Designing a minibinder against a putative pterin-4-alpha-carbinolamine dehydratase

Our target is a putative pterin-4-alpha-carbinolamine dehydratase from Roseobacteraceae.

Here is its sequence: MTESHSQSDLLDHKDLLAHMPKGWTLSETKDEMSKTFEFANFASAFGWMTHVALVSEKMNHHPQMLYTYRIVEATLTTHDAGGLTQKDIKLAHTMNEAAGHA

And here is the starting minibinder: MKILELVKKILKKAAKENKDEFGAEEAVEKVLSNVETLSDEFGEEKFYKVFPILVEIFYVILDNRKNGKNPGDIKIKVDFDYYTFEPIR

Co-folded model of the target and the binder:
């Protein structure tokens, strides 16, 4: 089955601007968004990644992370849709909340 | 849950071997708290998929510190969508 429902889930630019979670930035091609999370130490970064990884499995929607000790650069997109969907927005909010960036 | 007991053993052993030099014991506590809070919601199956990647990241960081490298000397690209783990410079 094709993922046509995923393409219909694409957020347009106006919806993205209205719902962009705090501190997240849109890529130049507008099909990804990213945020750099900086933690006080390794323990906080690792704990946060564990929390996010478990939530991601619950949602069946997963981020890409570039980890450097206590800094994590997270990138979100919905590959099947070719861009950003509500799943990306929901996961980004969860990531902010887990990091205390409400 | 049996996997949670295994996680506790592995991470606590690693923290003791490093004498908590960089907060490894605190990291273990945060991981265990998150796992306990979330494991009842998700069930054991989802945890089996995530845990191996987290353990690998944990041990890469510990090994890097044991070899006297600065914390920022290694970057780790983690892709949970494809379950890949790649240390990069």
């Amino acid at each position: 089955m094709t993922e046509s429902h995923s393409q219909s889930d694409l957020l347009d630019h106006k919806d993205l601007l209205a719902h962009m979670p705090k501190g997240w930035t849109l890529s130049e091609t507008k099909d990804e968004m990213s945020k750099t999370f900086e933690f006080a130490n390794f323990a906080s970064a690792f704990g946060w990644m564990t929390h996010v990884a478990l939530v991601s499995e619950k949602m069946n929607h997963h981020p890409q992370m570039l980890y450097t000790y206590r800094i994590v650069e997270a990138t979100l997109t919905t590959h099947d849709a070719g861009g950003l969907t509500q799943k990306d927005i929901k996961l980004a909010h969860t990531m902010n909340e887990a990091a205390g960036h409400a | 849950m049996k996997i949670l007991e295994l996680v506790k053993k592995i991470l606590k052993k690693a923290a003791k071997e490093n004498k908590d030099e960089f907060g490894a014991e605190e990291a273990v506590e945060k991981v265990l708290s998150n796992v306990e809070t979330l494991s009842d919601e998700f069930g054991e199956e989802k945890f089996y998929k995530v845990f191996p990647i987290l353990v690998e990241i944990f041990y890469v960081i510990l090994d890097n510190r044991k070899n006297g490298k600065n914390p920022g000397d290694i970057k780790i690209k983690v892709d949970f969508d494809y379950y890949t783990f790649e240390p990069i410079r």

The structures and outcomes are all computed rather than measured, so take every effect on binding as a prediction.

With K30L+K49N, the predicted affinity of the binder for the target stays about where it was. Leu30, in the binder's second helix, keeps the lysine's contact with target Ala43 but loses Ser44. Asn49, in the third helix, hardly reaches target Glu57, where Lys49 rested. Neither lysine seems essential, and the starting design remains our best so far, the incumbent.

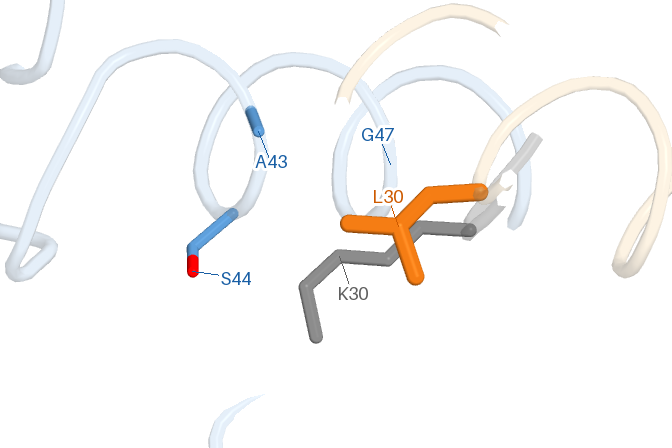
K30L beside target Ala43, Ser44 and Gly47, with the old side chain gray, the new one orange and the target's residues blue. These views use one predicted model apiece and draw its polar contacts as dashes; the description keeps to bonds found in a majority of the models.

The K49E+I61A form of the binder is predicted to grip the target less tightly. It has no reliable bound structure, so we reason from the old contacts. Alanine would remove most of the nonpolar bulk that binder Ile61 sets against target Phe42 and Tyr67, while glutamate would bring a like charge near target Glu57. Either could hurt.

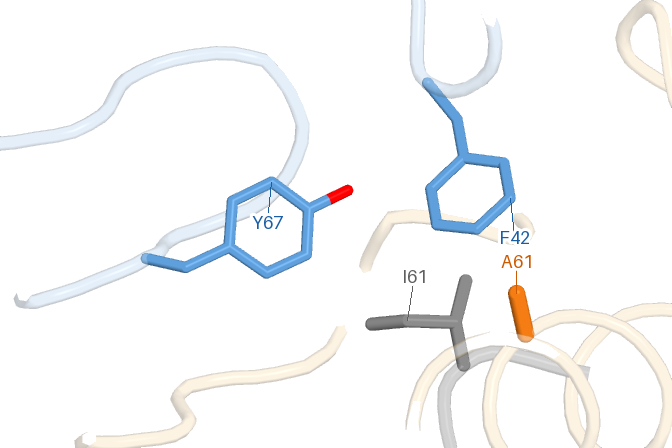
I61A with target Phe42 and Tyr67.

The short version for V35L+F42L: likely no change in binding. Binder position 35 only grazes target Leu54 with either side chain. The binder's loop residue Phe42 lies against target Leu54, Val55 and Lys58, whereas leucine meets Leu54 and Glu57. Other contacts go too, including binder Asn34's hydrogen bond, and it is unclear why this costs so little. The incumbent stays.

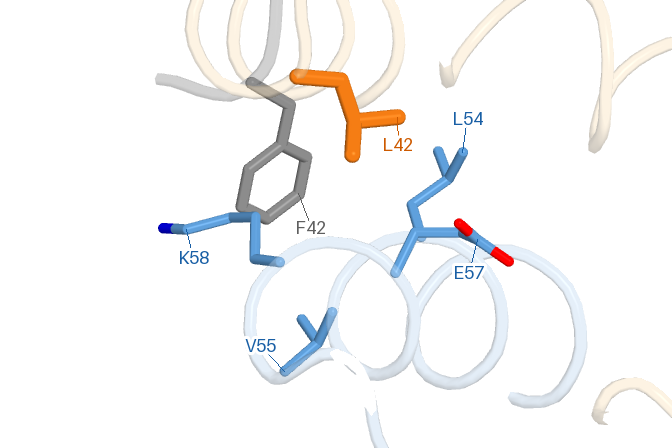
Binder F42L among target Leu54, Val55, Glu57 and Lys58.

So, P71F+D81G versus the incumbent: the mutant is predicted to bind tighter. Both replacements sit in binder loops. Phe71 meets target Tyr69, as the proline did, perhaps offering that ring a broader surface. Position 81 only skims the target near His62, but glycine removes a charge and may let the loop relax. We cannot divide the credit, and both carry forward.

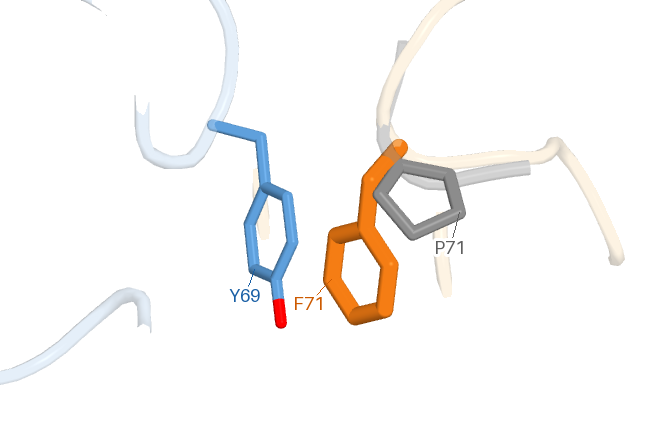
P71F next to target Tyr69.

With L54V+F80G, the predicted affinity falls sharply, and no dependable binding arrangement emerges. In the incumbent, binder Leu54 covers target Phe46 and Thr50, while binder Phe80 nestles among target Ala53, His62, Pro63 and Met65, with a backbone hydrogen bond to Pro63. Shrinking both side chains probably strips packing from separate patches at once.

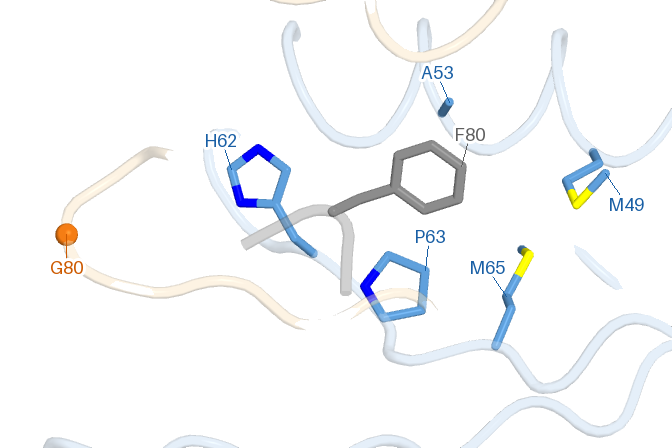
F80G laid onto the earlier design's pose, with target Met49, Ala53, His62, Pro63 and Met65.

The N34T+G72K form is predicted to grip the target more tightly. In the binder's second helix, Asn34 touched target His51 and made a hydrogen bond to the backbone of Gly47. Threonine gives up that bond and sits against target Thr50 and His51, where its methyl group may fit well. Binder position 72 still only brushes target Thr68, and binder Lys46 gains contact with target Lys58. This mutant becomes the incumbent.

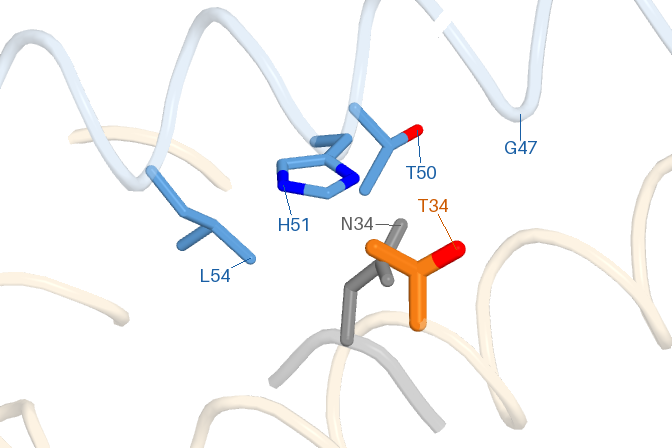
N34T with target Gly47, Thr50, His51 and Leu54.

The short version for K30G+I76P: likely much worse binding. The mutant cannot be placed on the target with any certainty. Ile76, in the binder's first strand, was hydrogen bonded backbone to backbone with target Tyr67, and proline, lacking an amide hydrogen, could disrupt that pairing. Glycine may also loosen the binder helix where Lys30 met target Ala43 and Ser44.

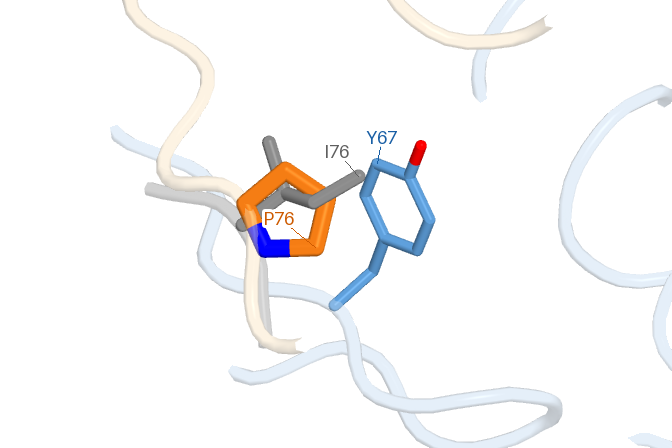
I76P beside target Tyr67.

So, K46E+F80M against the incumbent: the mutant is expected to bind tighter. Binder Met80 keeps the ring's neighbors, target Ala53, His62, Pro63 and Met65, and its backbone bonds to Pro63. A flexible nonpolar chain may suit this site. Binder Glu46 draws away from target Glu57 and Lys58, and losing the lysine may ease repulsion from the latter. Meanwhile, binder Glu41 trades its salt bridge with Lys58 for a backbone hydrogen bond. We keep both replacements.

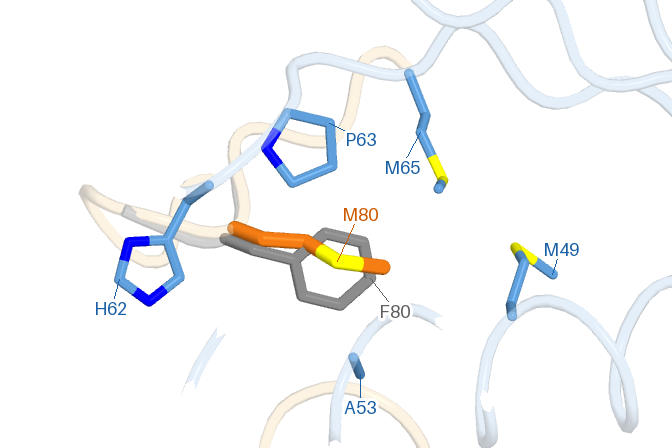
F80M among target Met49, Ala53, His62, Pro63 and Met65.

With K30V+V78M, the computed affinity is essentially unchanged. On the binder strand, Met78 preserves the backbone bond to target Met65 and adds contact with Met49 and Tyr67. But binder Val30 keeps target Ala43 without Gly47, and binder Thr34 loses target Thr50. Gains and losses may cancel, and the incumbent stands.

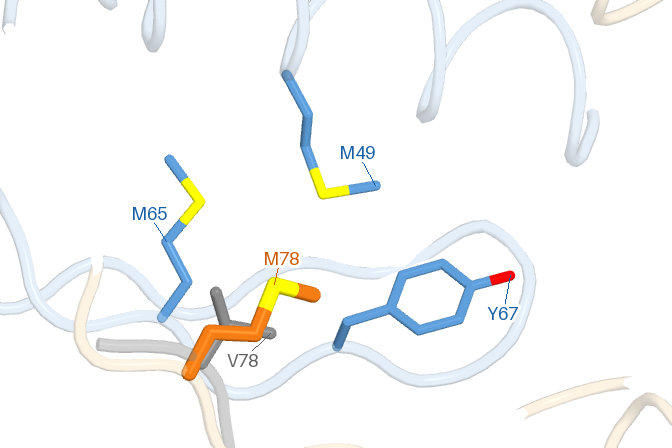
V78M with target Met49, Met65 and Tyr67.

The E46P+V78A form is predicted to grip about as tightly as the incumbent. Binder Pro46 leans on target Glu57, and binder Ala78 retains the backbone bond to target Met65, although binder Met80 slips away from His62 and Met65. Position 78 may be tolerant because its hydrogen bond needs no particular side chain. Neither replacement is kept.

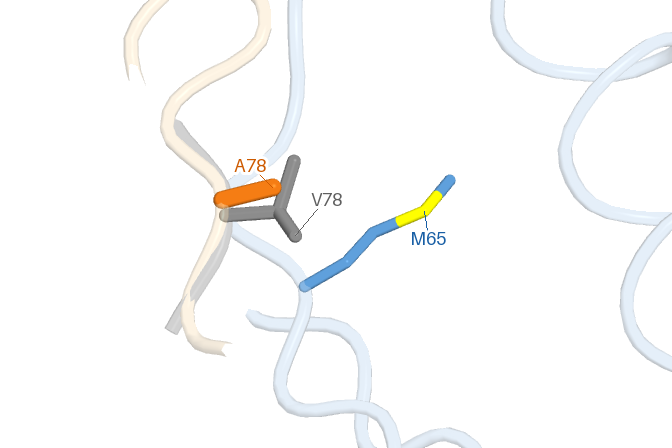
V78A beside target Met65.

The short version for V31A+V78I: likely better binding. The smaller Ala31, in the binder's second helix, touches target Thr50 as well as Phe46, and binder Ala27 now reaches Phe46 too, suggesting that the helix settles closer. Binder Ile78, whose branched shape suits a strand, adds packing against target Met65 to its backbone bond. Either could help, and both enter the incumbent.

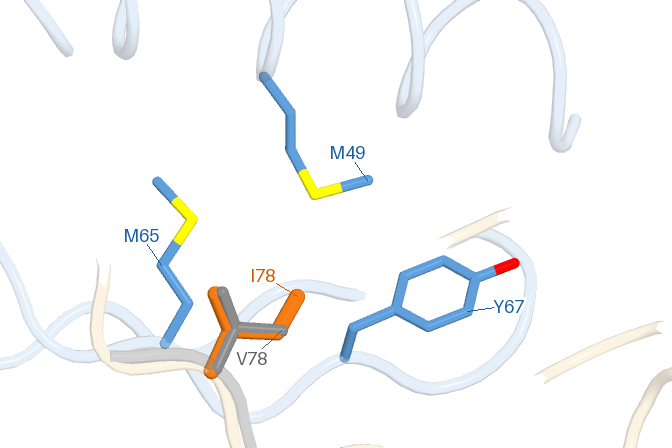
V78I with target Met49, Met65 and Tyr67.

So, K49R+F58M versus the incumbent: they are predicted to bind about the same. In the binder's third helix, Arg49 keeps a positive charge against target Glu57, and Met58 covers target Phe42 and Phe46 as the phenylalanine did. Binder Ile57 loses target Met49, but the chemistry seems largely conserved. We stay with the incumbent.

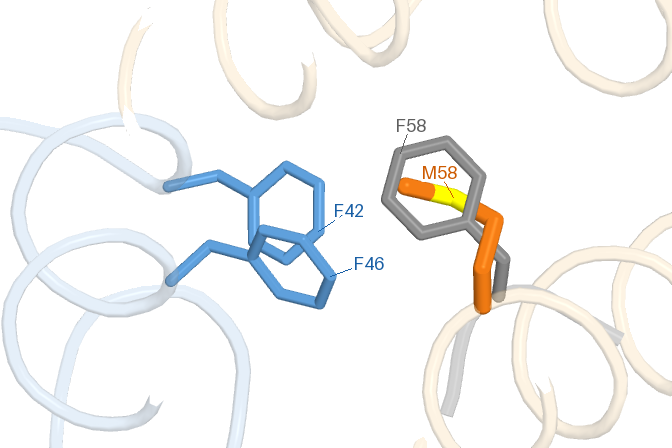
F58M against target Phe42 and Phe46.

With L38F+K49H, the modeled affinity stays roughly level. Binder Phe38 rests on target His51 just as leucine did, and binder His49 takes over the contact with target Glu57. The rings find no new partners, which may be why the incumbent holds.

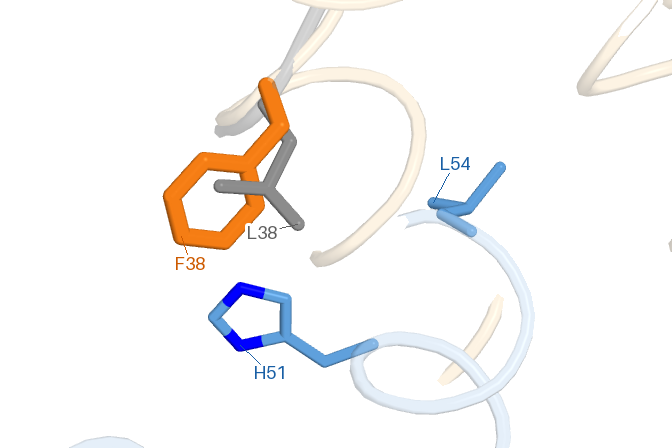
L38F near target His51 and Leu54.

The I61V+F71I form is expected to hold the target less tightly. Binder Val61 still reaches target Phe42 and Tyr67, though with less bulk. Binder Phe71 by now spans target Phe42 and Tyr69, whereas isoleucine meets only Tyr69. Thinner coverage of this aromatic patch is a plausible cause, and we keep neither replacement.

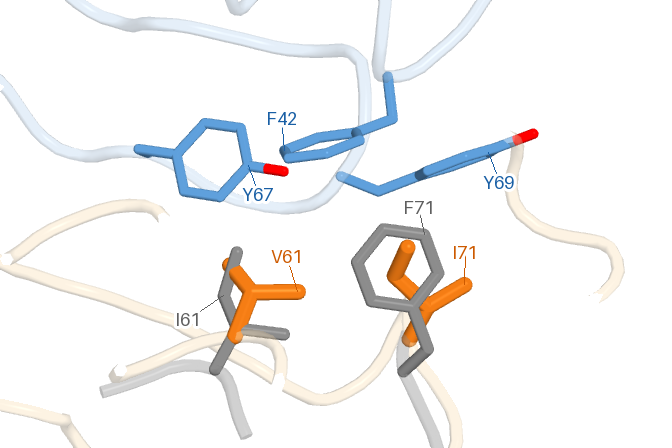
F71I and I61V with target Phe42, Tyr67 and Tyr69.

The short version for F42L+E46K: likely worse binding. Binder Leu42 touches target Glu57 and Lys58 but gives up the ring's nonpolar partners, Leu54 and Val55. Binder Lys46 bonds to the backbone of target Glu57, and binder Glu41 regains its salt bridge, so added polar contacts guarantee nothing. Since F42L was tolerated earlier, suspicion leans toward the positive charge returning near target Lys58, though the surrounding sequence has changed too.

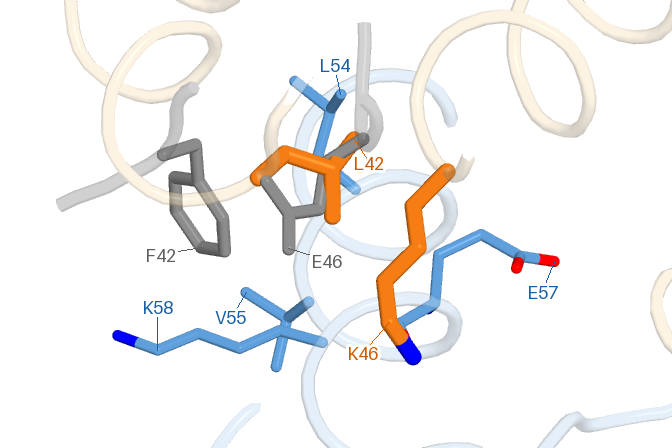
Binder F42L and E46K with target Leu54, Val55, Glu57 and Lys58.

So, A27G+F47L versus the incumbent: the mutant is computed to bind tighter. Binder Ala27 sat against target Phe42, Ala43 and Phe46, and binder Phe47 against target Leu54. Both smaller residues scarcely reach those partners, and binder Phe71 loses target Phe42. The contacts do not explain this gain, but both replacements carry forward.

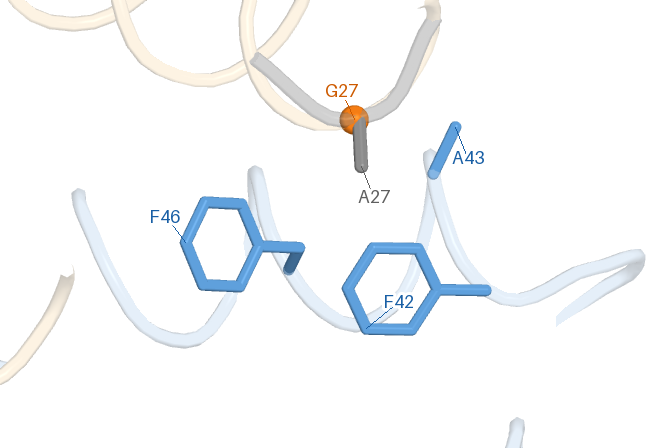
A27G near target Phe42, Ala43 and Phe46.

With F58M+M80G, the predicted affinity falls. Binder Met58 again maintains contact with target Phe42 and Phe46. Binder Gly80, however, only skirts target His62 and Pro63, losing the methionine's packing and the backbone bond to Pro63. Because F58M was tolerated in another pairing, the vacated space at position 80 is the likelier cause.

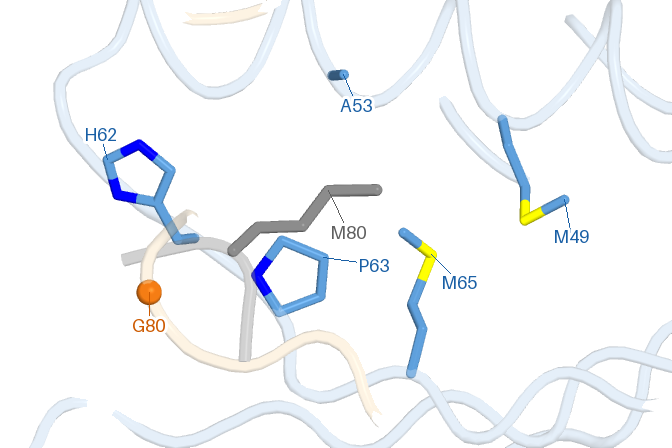
M80G among target Met49, Ala53, His62, Pro63 and Met65.

The I61L+I76L form is predicted to grip the target less tightly. Binder position 61 shifts from target Tyr67 to target Phe42, while binder Leu76 keeps both its backbone bond and its contact with Tyr67. Leucine and isoleucine are the same size, so the position of the branch probably matters at one or both sites.

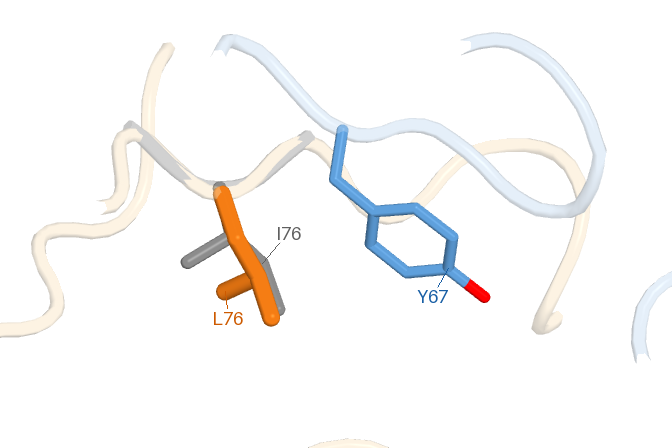
I76L beside target Tyr67.

The best design overall is therefore the incumbent formed by A27G+F47L, which also carries P71F+D81G, N34T+G72K, K46E+F80M and V31A+V78I. It is predicted to bind far better than the starting design, with a confidently modeled interface.

Here is its sequence: MKILELVKKILKKAAKENKDEFGAEEGVEKALSTVETLSDEFGEEELYKVFPILVEIFYVILDNRKNGKNFKDIKIKIDMGYYTFEPIR

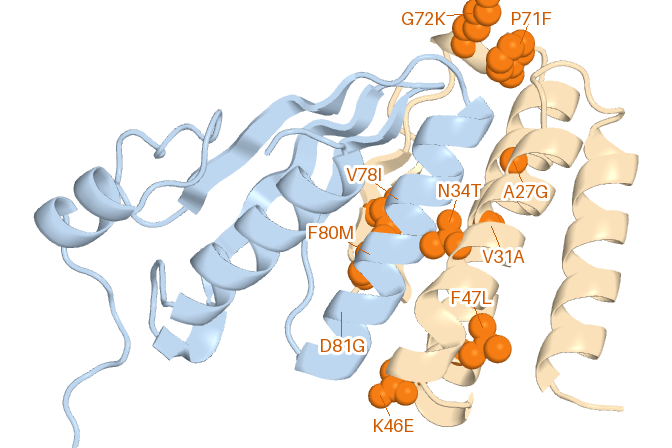
The whole final complex, with the target pale blue, the binder pale orange and the side chains that differ from the start as orange spheres.

What, then, does this target want? Our replacements come in pairs, so lessons about single positions are inferences. The predictions favor a binder strand that pairs with the backbone of target Met65 and Tyr67, with isoleucine at binder positions 76 and 78. Just beyond it, they favor a substantial nonpolar side chain at 80, such as methionine, among target Ala53, His62, Pro63 and Met65. The target's aromatic residues, Phe42, Phe46, Tyr67 and Tyr69, are best covered by nonpolar groups: binder Leu54, Ile61 and Phe71, with phenylalanine or methionine at 58.

Along the binder's second helix, the predictions favor small residues, namely Gly27, Ala31 and Thr34. Near target Lys58, they favor binder Phe42, with glutamate rather than lysine at 46. Binder positions 30, 38 and 49 allow some variety. The things to avoid are those found in mutants predicted to bind more weakly, above all proline in the pairing strand, glycine at 80, and trimming or reshaping the side chains at 54, 61 and 71 that face the target's aromatic rings.